# Mutations in an antibody Fv directed at a peptide ABC transporter substrate-binding protein

The target was a peptide ABC transporter substrate-binding protein from Nostocales, or possibly one domain of it.

Target sequence: MFVIPNIIFRLTLMNKSSLPSMQPDPDREPVSFLVIGSRQTVTSTIHTLYKMGFAEISEWSPLLAASEPGKVMKILTRSVPTS

Starting Fv, numbered sequentially along each chain: VH: EVQLVESGGGLVQPGGSLRLSCAASGFTVSGNVMNWVRQAPGKGLEWVGEIFSNDDLETTHYAESVKGRFTISRDDSKNSLYLQMNSLKTEDTAVYYCARRSVVGRLQRRGGDNENPWGQGTTVTVSS VL: DIVMTQTPLSLSVTPGQPASISCKSSQSLLDIDGTSALNWVLQKPGQSPQRLIYEASNRDSGVPDRFSGSGSGTDFTLKISRVEAEDVGVYYCMQEYVLATFGQGTKLEIK

Folding the sequences together gives this model.
């Protein structure tokens, strides 16, 4: 987990029932990356991750409201090998 | 086919309670942002609140006019969401709709869902 | 909250003529991927609302191509190239950038 001031970068393993009708693949699992913070800092973090080659900007979800009032988030889900 | 069906509306006295339901088909409620929207007689559309959920995260947000009185919840086994309305006021009289937030599909340029219908709505009347 | 302001609030159009509705947001709706979280919704008399346009310019399935959306950031326009009788109703712009907010609506009538 990476923590940047006013931003929480979180890794979450999602189960299959949370995803659209995807066939299970026993050699791969979904992982989610959450960027939570102010609108400005979430945007800046996504751009930084793009410059680092982590993800294309279009791979992230649209902006979502986070649980804390005034905070927002973006989510990226990837299929990763289990071994 | 994507469908949303609201139910549970009716006549209730001020101070009363009512629970609305929204049954979804053609997509899963989990992983989507779902909204409640209302329309008072002769008025425009007004956002009431939203719920987003996945395995480890559930967020809800409400318009100031309903905060503390209304609660949005979901039941994944029934692919449904609910609006619990307490301490009802005459100004809560409206047709209530549930709606899915646009642009949650991402395979077609991440916004590729070009079907996002509204339901028929359910009418709530708060009157003495 | 993001405030959505529509102009005009009422529009009377001769059939076959164009119509244009403006929508302005109090904050930018532009996401970093270049999309703007702006929908256009039509409510015909006696019916439930129906989405016409999403992400400012994408038509929903079954929406005639005489409807077009344009704009980015804070300024958006819905155009109907040739108004027809079935186009009567109230048009709302709606932001979904953070939570959701509707414009006041524009009532379209045939004269």
């Amino acid at each position: 987990m990476f923590v940047i001031p006013n931003i929480i970068f979180r890794l979450t393993l999602m189960n299959k029932s949370s995803l659209p009708s995807m066939q299970p693949d026993p050699d791969r699992e979904p992982v989610s990356f959450l960027v939570i913070g102010s609108r400005q800092t979430v945007t800046s973090t996504i751009h930084t991750l793009y410059k680092m080659g982590f993800a294309e900007i279009s791979e992230w979800s649209p902006l979502l409201a986070a649980s804390e009032p005034g905070k927002v988030m973006k989510i990226l889900t990837r299929s990763v090998p289990t071994s | 086919e994507v469908q949303l069906v609201e139910s549970g509306g009716g006549l209730v006295q001020p101070g009363g309670s009512l629970r609305l339901s929204c049954a979804a088909s053609g997509f899963t409620v989990s992983g989507n942002v779902m909204n409640w929207v209302r329309q008072a007689p002769g008025k425009g559309l007004e956002w009431v609140g939203e719920i987003f959920s996945n395995d480890d995260l559930e967020t809800t947000h409400y318009a100031e006019s309903v905060k503390g009185r209304f609660t949005i919840s979901r039941d994944d086994s029934k692919n449904s969401l609910y609006l619990q309305m307490n301490s009802l006021k005459t100004e809560d009289t409206a047709v209530y709709y549930c709606a899915r937030r646009s642009v949650v599909g991402r395979l077609q340029r991440r916004g590729g869902d070009n079907e996002n219908p509204w339901g028929q709505g359910t009418t709530v009347t708060v009157s003495s | 909250d993001i405030v959505m302001t529509q102009t005009p609030l009422s529009l009377s159009v001769t059939p076959g003529q164009p119509a244009s509705i403006s929508c302005k947001s109090s904050q930018s709706l532009l996401d970093i991927d270049g999309t703007s979280a702006l929908n256009w919704v039509l409510q015909k008399p006696g019916q439930s609302p129906q989405r016409l346009i999403y992400e400012a310019s994408n038509r929903d399935s079954g929406v005639p191509d005489r409807f077009s959306g344009s704009g980015s950031g804070t300024d958006f326009t819905l155009k109907i190239s040739r108004v027809e009788a079935e186009d009567v109703g109230v048009y709302y712009c709606m932001q979904e950038y953070v939570l959701a907010t509707f414009g006041q609506g524009t009532k379209l009538e045939i004269k």

All structures and outcomes described here were predicted by a structural model and, though plausible, have not been verified by experiment.

Trial 1. Mutating D to W at light-chain position 31, in CDR-L1, was predicted to destabilize the complex severely. In the parent, the best design so far, D31 formed a salt bridge with target K74, whereas the variant could not be placed reliably on the target. Tryptophan is bulky and uncharged, so the likely cost was the loss of a negative partner for the lysine, perhaps with crowding as well.

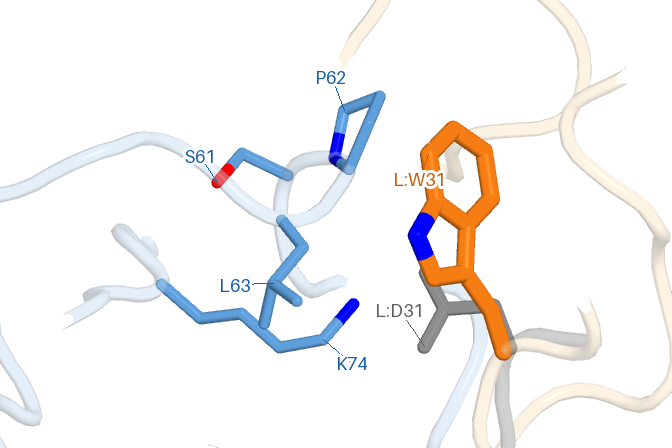
Light-chain D to W at position 31 near target S61, P62, L63 and K74, with the old side chain in gray, the new one in orange and target residues in blue. In every panel, a dashed line is a polar contact in that particular model; the text goes by what most predictions agree on, which may be fewer bonds.

Trial 2. E to R at heavy-chain position 50, in CDR-H2, was combined with D to A at light-chain position 33, in CDR-L1. A large destabilization was predicted. Heavy-chain E50 had only grazed target A65, as light-chain D33 had target I57, and the variant had no dependable binding geometry. Such faint contacts did not explain so large an effect. Either acid may have supported the antibody's own loops or its charge balance, but the mutations were not tested separately.

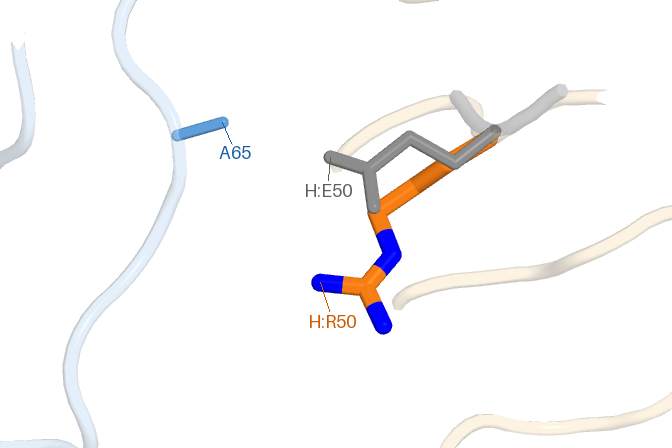
Heavy-chain E to R at position 50, shown with target A65.

Trial 3. Light-chain position 31 was changed from D to Y, which was predicted to destabilize the complex greatly. The parent's salt bridge to target K74 gave way to a model too uncertain to assign contacts. Tyrosine can form hydrogen bonds but, like tryptophan, is large and neutral, suggesting that a polar group was no substitute for a compact carboxylate.

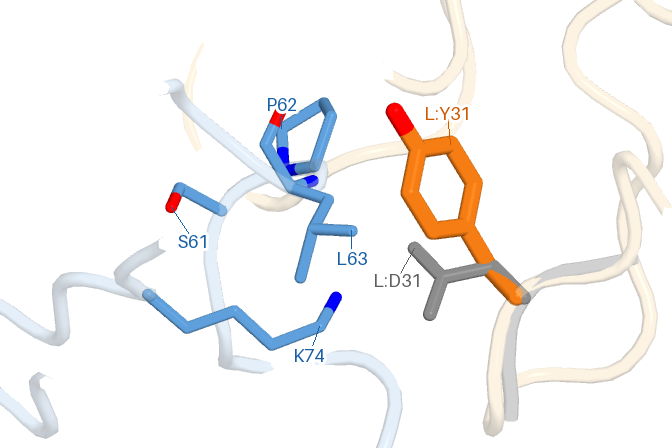
Light-chain D to Y at position 31, with target S61, P62, L63 and K74.

Trial 4. D to K at heavy-chain position 56, in CDR-H2, was paired with D to Y at light-chain position 31, and the predicted complex was far less stable. Heavy-chain D56 had no persistent target contact, while light-chain D31 had paired with target K74. No convincing arrangement emerged for the variant. Because the tyrosine alone had been so damaging, the trial revealed little about the charge reversal at position 56.

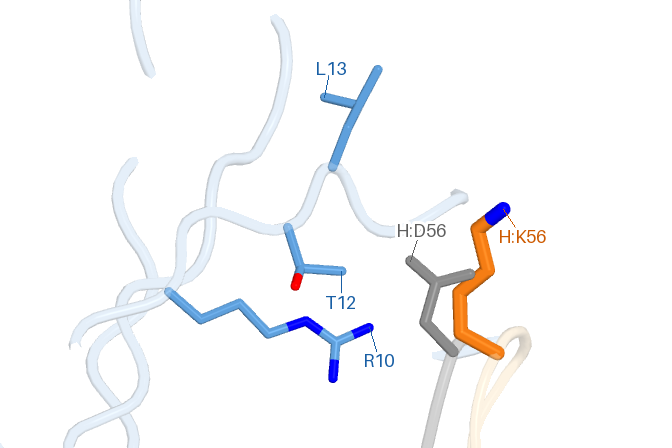
Heavy-chain D to K at position 56, with target R10, T12 and L13.

Trial 5. A mutation of V to Y at heavy-chain position 103, in CDR-H3, was predicted to destabilize the complex sharply. The valine had rested against target P62, a nonpolar contact well suited to a small branched side chain. With tyrosine, the antibody's placement became uncertain, possibly because the aromatic ring needed more room than this site offered.

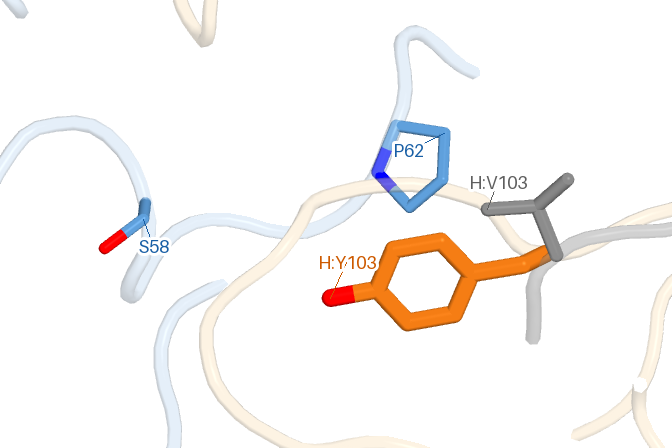
Heavy-chain V to Y at position 103, with target S58 and P62.

Trial 6. The light chain received D to Y at position 33, in CDR-L1, and Y to V at position 97, in CDR-L3. Together they were predicted to be strongly destabilizing. D33 had merely brushed target I57, but Y97 had packed against target R39 and L63. The new contacts could not be established. Valine may have been too short to replace the ring, although D33 had also been changed in trial 2, with a similar result, so either mutation could have been responsible.

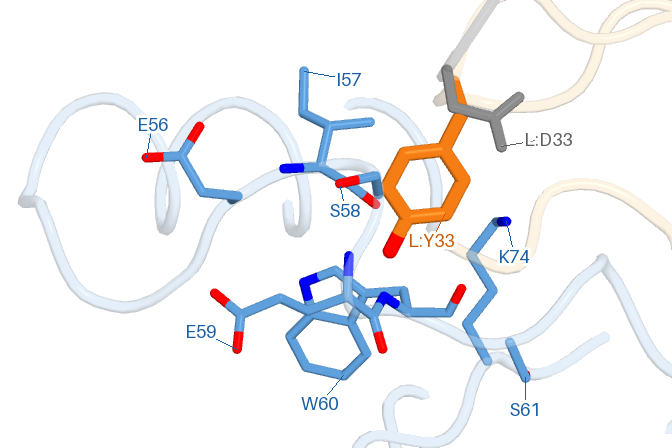
Light-chain D to Y at position 33, with target E56 through S61 and K74.

Trial 7. Changing T to H at heavy-chain position 59, in CDR-H2, left predicted stability essentially unchanged. The threonine had lightly touched target A65 and S67, whereas the larger histidine lay against target L64 and M73. Heavy-chain V33 also gained packing with target P62 and L64, but heavy-chain H61 lost its hydrogen bond to the backbone of target A66. The gains and the loss may have offset each other, and the parent was retained.

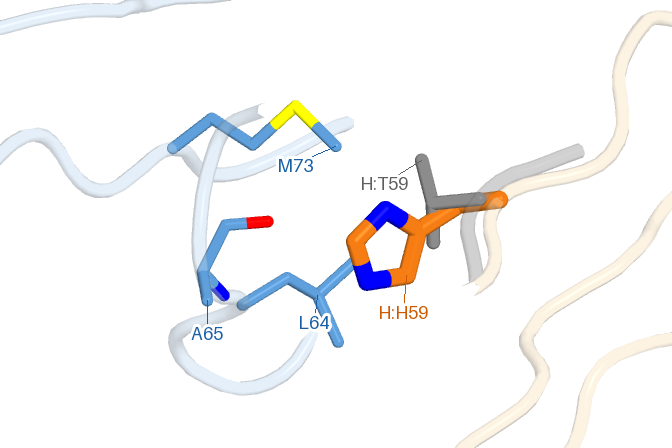
Heavy-chain T to H at position 59, with target L64, A65 and M73.

Trial 8. The mutation L to T at heavy-chain position 57, also in CDR-H2, was predicted to destabilize the complex. Leucine had made a hydrophobic contact with L34 on a target strand, and the variant had no well-defined binding mode. Threonine, being shorter and more polar, probably covered that nonpolar surface less well. The starting design remained the parent.

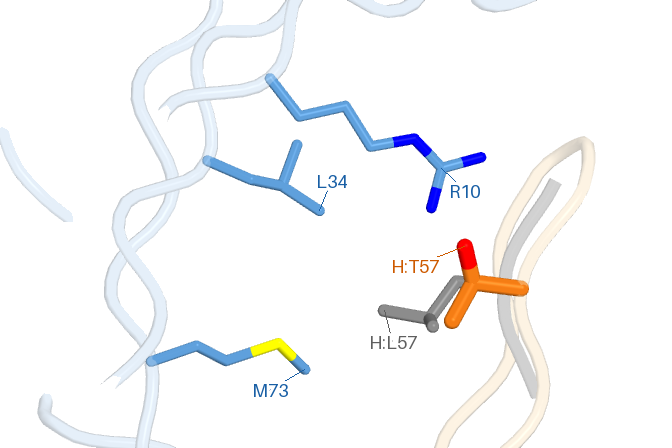
Heavy-chain L to T at position 57, with target R10, L34 and M73.

Trial 9. At heavy-chain position 30, in CDR-H1, a change from S to N was predicted to stabilize the complex. Neither serine nor asparagine made a lasting contact with the target, so local contacts did not explain the gain. Elsewhere, heavy-chain L107 in CDR-H3 began to pack against target S58, which may have reflected an indirect adjustment of the loops. The N30 variant became the parent.

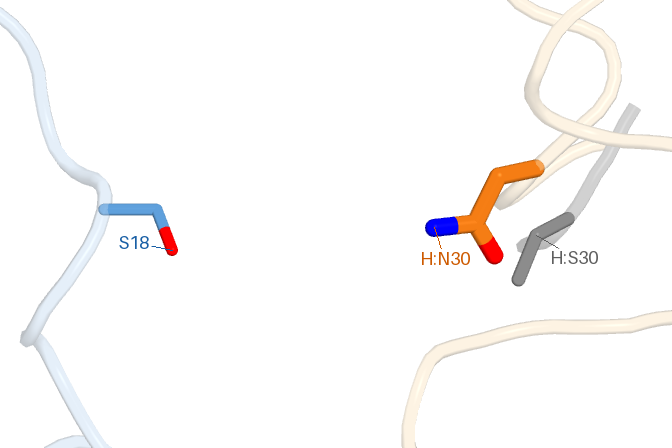
Heavy-chain S to N at position 30, with target S18.

Trial 10. D to Y at light-chain position 31 was tried on this new parent, and the prediction was a much less stable complex. The aspartate had still formed its salt bridge with target K74, and the tyrosine variant again lacked a trustworthy orientation. Heavy-chain N30 apparently did not make that charge pair dispensable.

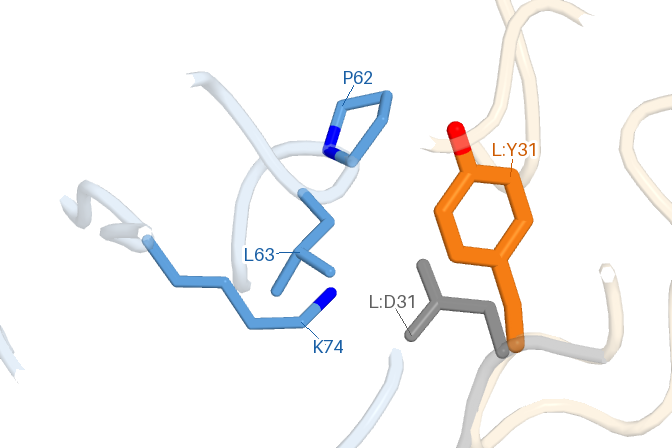
Light-chain D to Y at position 31, with target P62, L63 and K74.

Trial 11. Within CDR-H3, G to P at heavy-chain position 105 yielded a complex predicted to be more stable. Glycine had only skimmed target S58, W60, S61 and P62, while proline packed against target E59 and W60, where a short helix ran into a loop. Proline adds a nonpolar ring and restricts the backbone, so it may have both supplied contact surface and held CDR-H3 in a suitable shape. P105 was carried forward with N30.

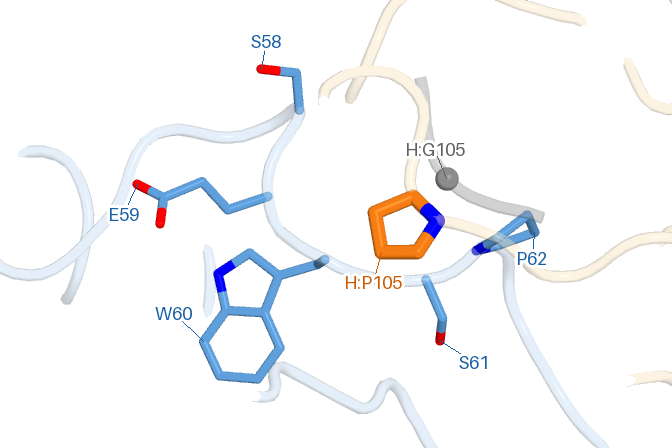
Heavy-chain G to P at position 105, with target S58 through P62.

Trial 12. The heavy chain received D to V at position 56, in CDR-H2, and L to A at position 107, in CDR-H3. The pair was predicted to stabilize the complex. In this parent D56 had a hydrogen bond to target S32, which valine exchanged for glancing contacts with target S32 and L34. L107 had leaned on target S58, whereas A107 packed against both S58 and E59 and formed a backbone-to-backbone hydrogen bond with S58. The smaller side chain may have let the main chains approach, although neither mutation could be credited alone. Both were kept in the new parent.

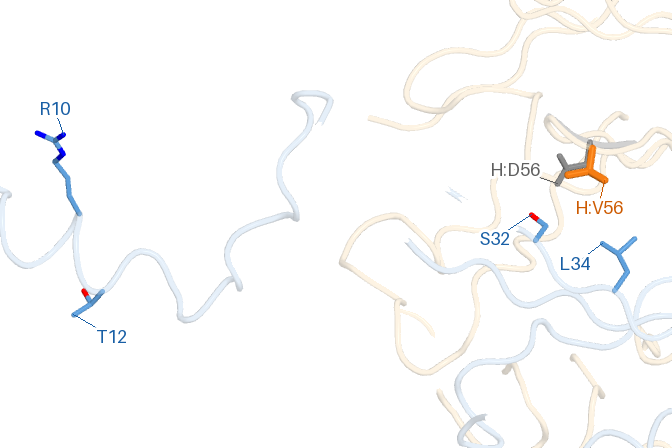
Heavy-chain D to V at position 56, with target R10, T12, S32 and L34.

Trial 13. R to K at heavy-chain position 106 and A to R at heavy-chain position 107 were together predicted neither to stabilize nor to destabilize the complex appreciably. R106 had made a main-chain hydrogen bond to the backbone of target S58, a residue that K106 scarcely touched. R107 preserved the alanine's backbone bond and its packing on target S58 and E59, and also reached target E56. A positive side chain near these glutamates may have compensated for the weaker contact at position 106, and small size did not appear essential at 107. Neither mutation was adopted.

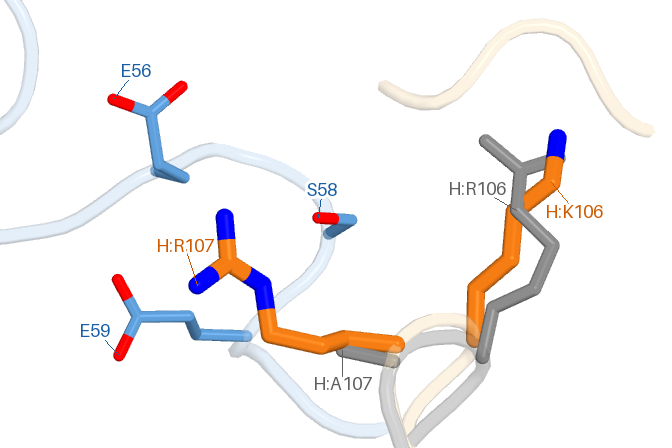
Heavy-chain R to K at position 106 and A to R at position 107, with target E56, S58 and E59.

Trial 14. With F to R at heavy-chain position 52, in CDR-H2, the complex was predicted to lose a great deal of stability. Phenylalanine had covered a hydrophobic patch formed by target L64, M73 and I75, and no reliable fit was found for the variant. Arginine would have brought a charge to this nonpolar surface, probably sacrificing the ring's packing while adding the cost of shedding water.

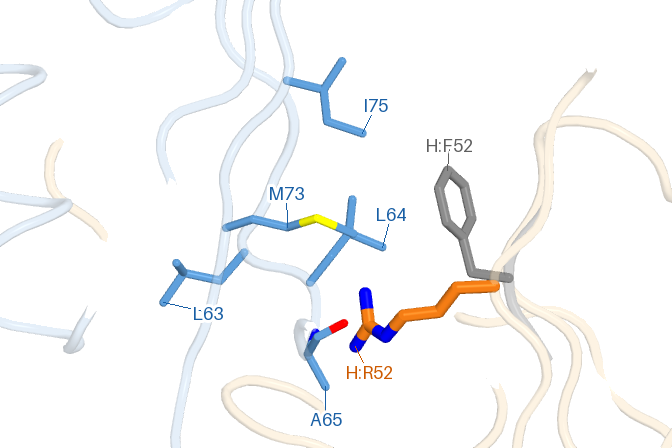
Heavy-chain F to R at position 52, with target L63, L64, A65, M73 and I75.

Trial 15. Introduced into the current parent, D to Y at light-chain position 31 was predicted to destabilize the complex severely. The salt bridge to target K74 was replaced by a marginal contact with target L63, and the antibody shifted on the target. Packing was lost between heavy-chain V103 and target L64, heavy-chain P105 and target S61, and light-chain I32 and target I46. These losses across both chains suggested that D31 helped to position the whole Fv. The mutation was discarded.

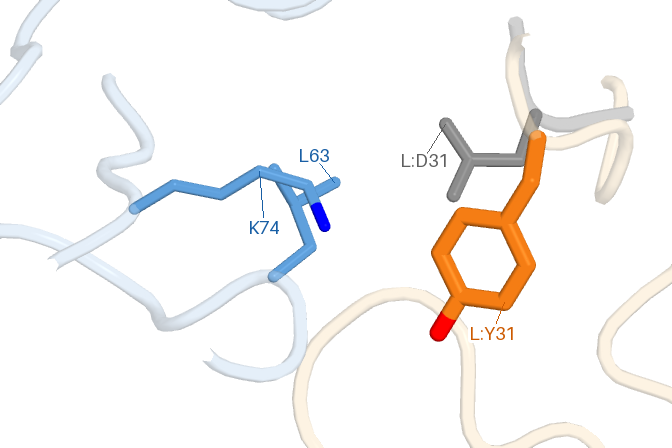
Light-chain D to Y at position 31, with target L63 and K74.

The best design came from trial 12. It carried heavy-chain S to N at position 30, D to V at position 56, G to P at position 105 and L to A at position 107, with the light chain unchanged. Its interface was modelled with confidence, and its complex was predicted to be far more stable than the starting one.

Final Fv: VH: EVQLVESGGGLVQPGGSLRLSCAASGFTVNGNVMNWVRQAPGKGLEWVGEIFSNDVLETTHYAESVKGRFTISRDDSKNSLYLQMNSLKTEDTAVYYCARRSVVPRAQRRGGDNENPWGQGTTVTVSS VL: DIVMTQTPLSLSVTPGQPASISCKSSQSLLDIDGTSALNWVLQKPGQSPQRLIYEASNRDSGVPDRFSGSGSGTDFTLKISRVEAEDVGVYYCMQEYVLATFGQGTKLEIK

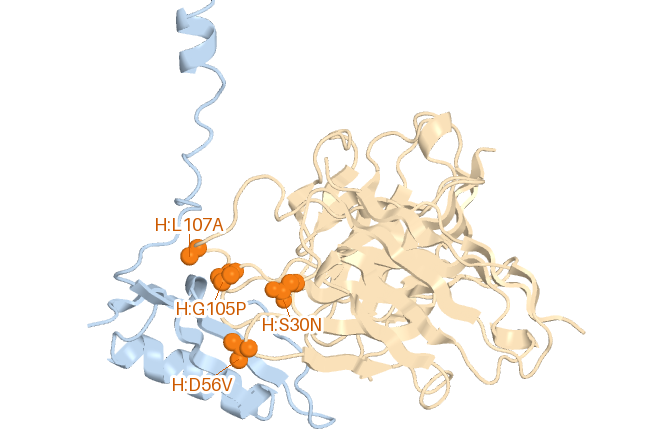
The whole final complex, with the target in pale blue, the antibody in pale orange and side chains that differ from the start as orange spheres.

The predictions favored a binder with a compact acid at light-chain position 31, facing target K74, and nonpolar packing on the target's strands. Heavy-chain F52 supplied an aromatic ring for target L64, M73 and I75, and heavy-chain L57 an aliphatic side chain for target L34 and M73. Light-chain I32 covered target T43, I46 and I57, light-chain Y97 lay against target R39 and L63, and light-chain V98 and L99 met target V72 and A65, though none of these light-chain residues was tested alone.

They also favored a CDR-H3 that followed the target from S58 to L64, with a compact valine at heavy-chain position 103, proline at 105 and backbone hydrogen bonds from 106 and 107, where the side chains could vary. Heavy-chain R101 and framework H61 added hydrogen bonds to the target backbone, and heavy-chain N30 appeared to help indirectly. The changes to avoid, by these predictions, were large aromatic residues at light-chain position 31 or heavy-chain position 103, a positive charge at heavy-chain position 52, and a short polar residue at heavy-chain position 57.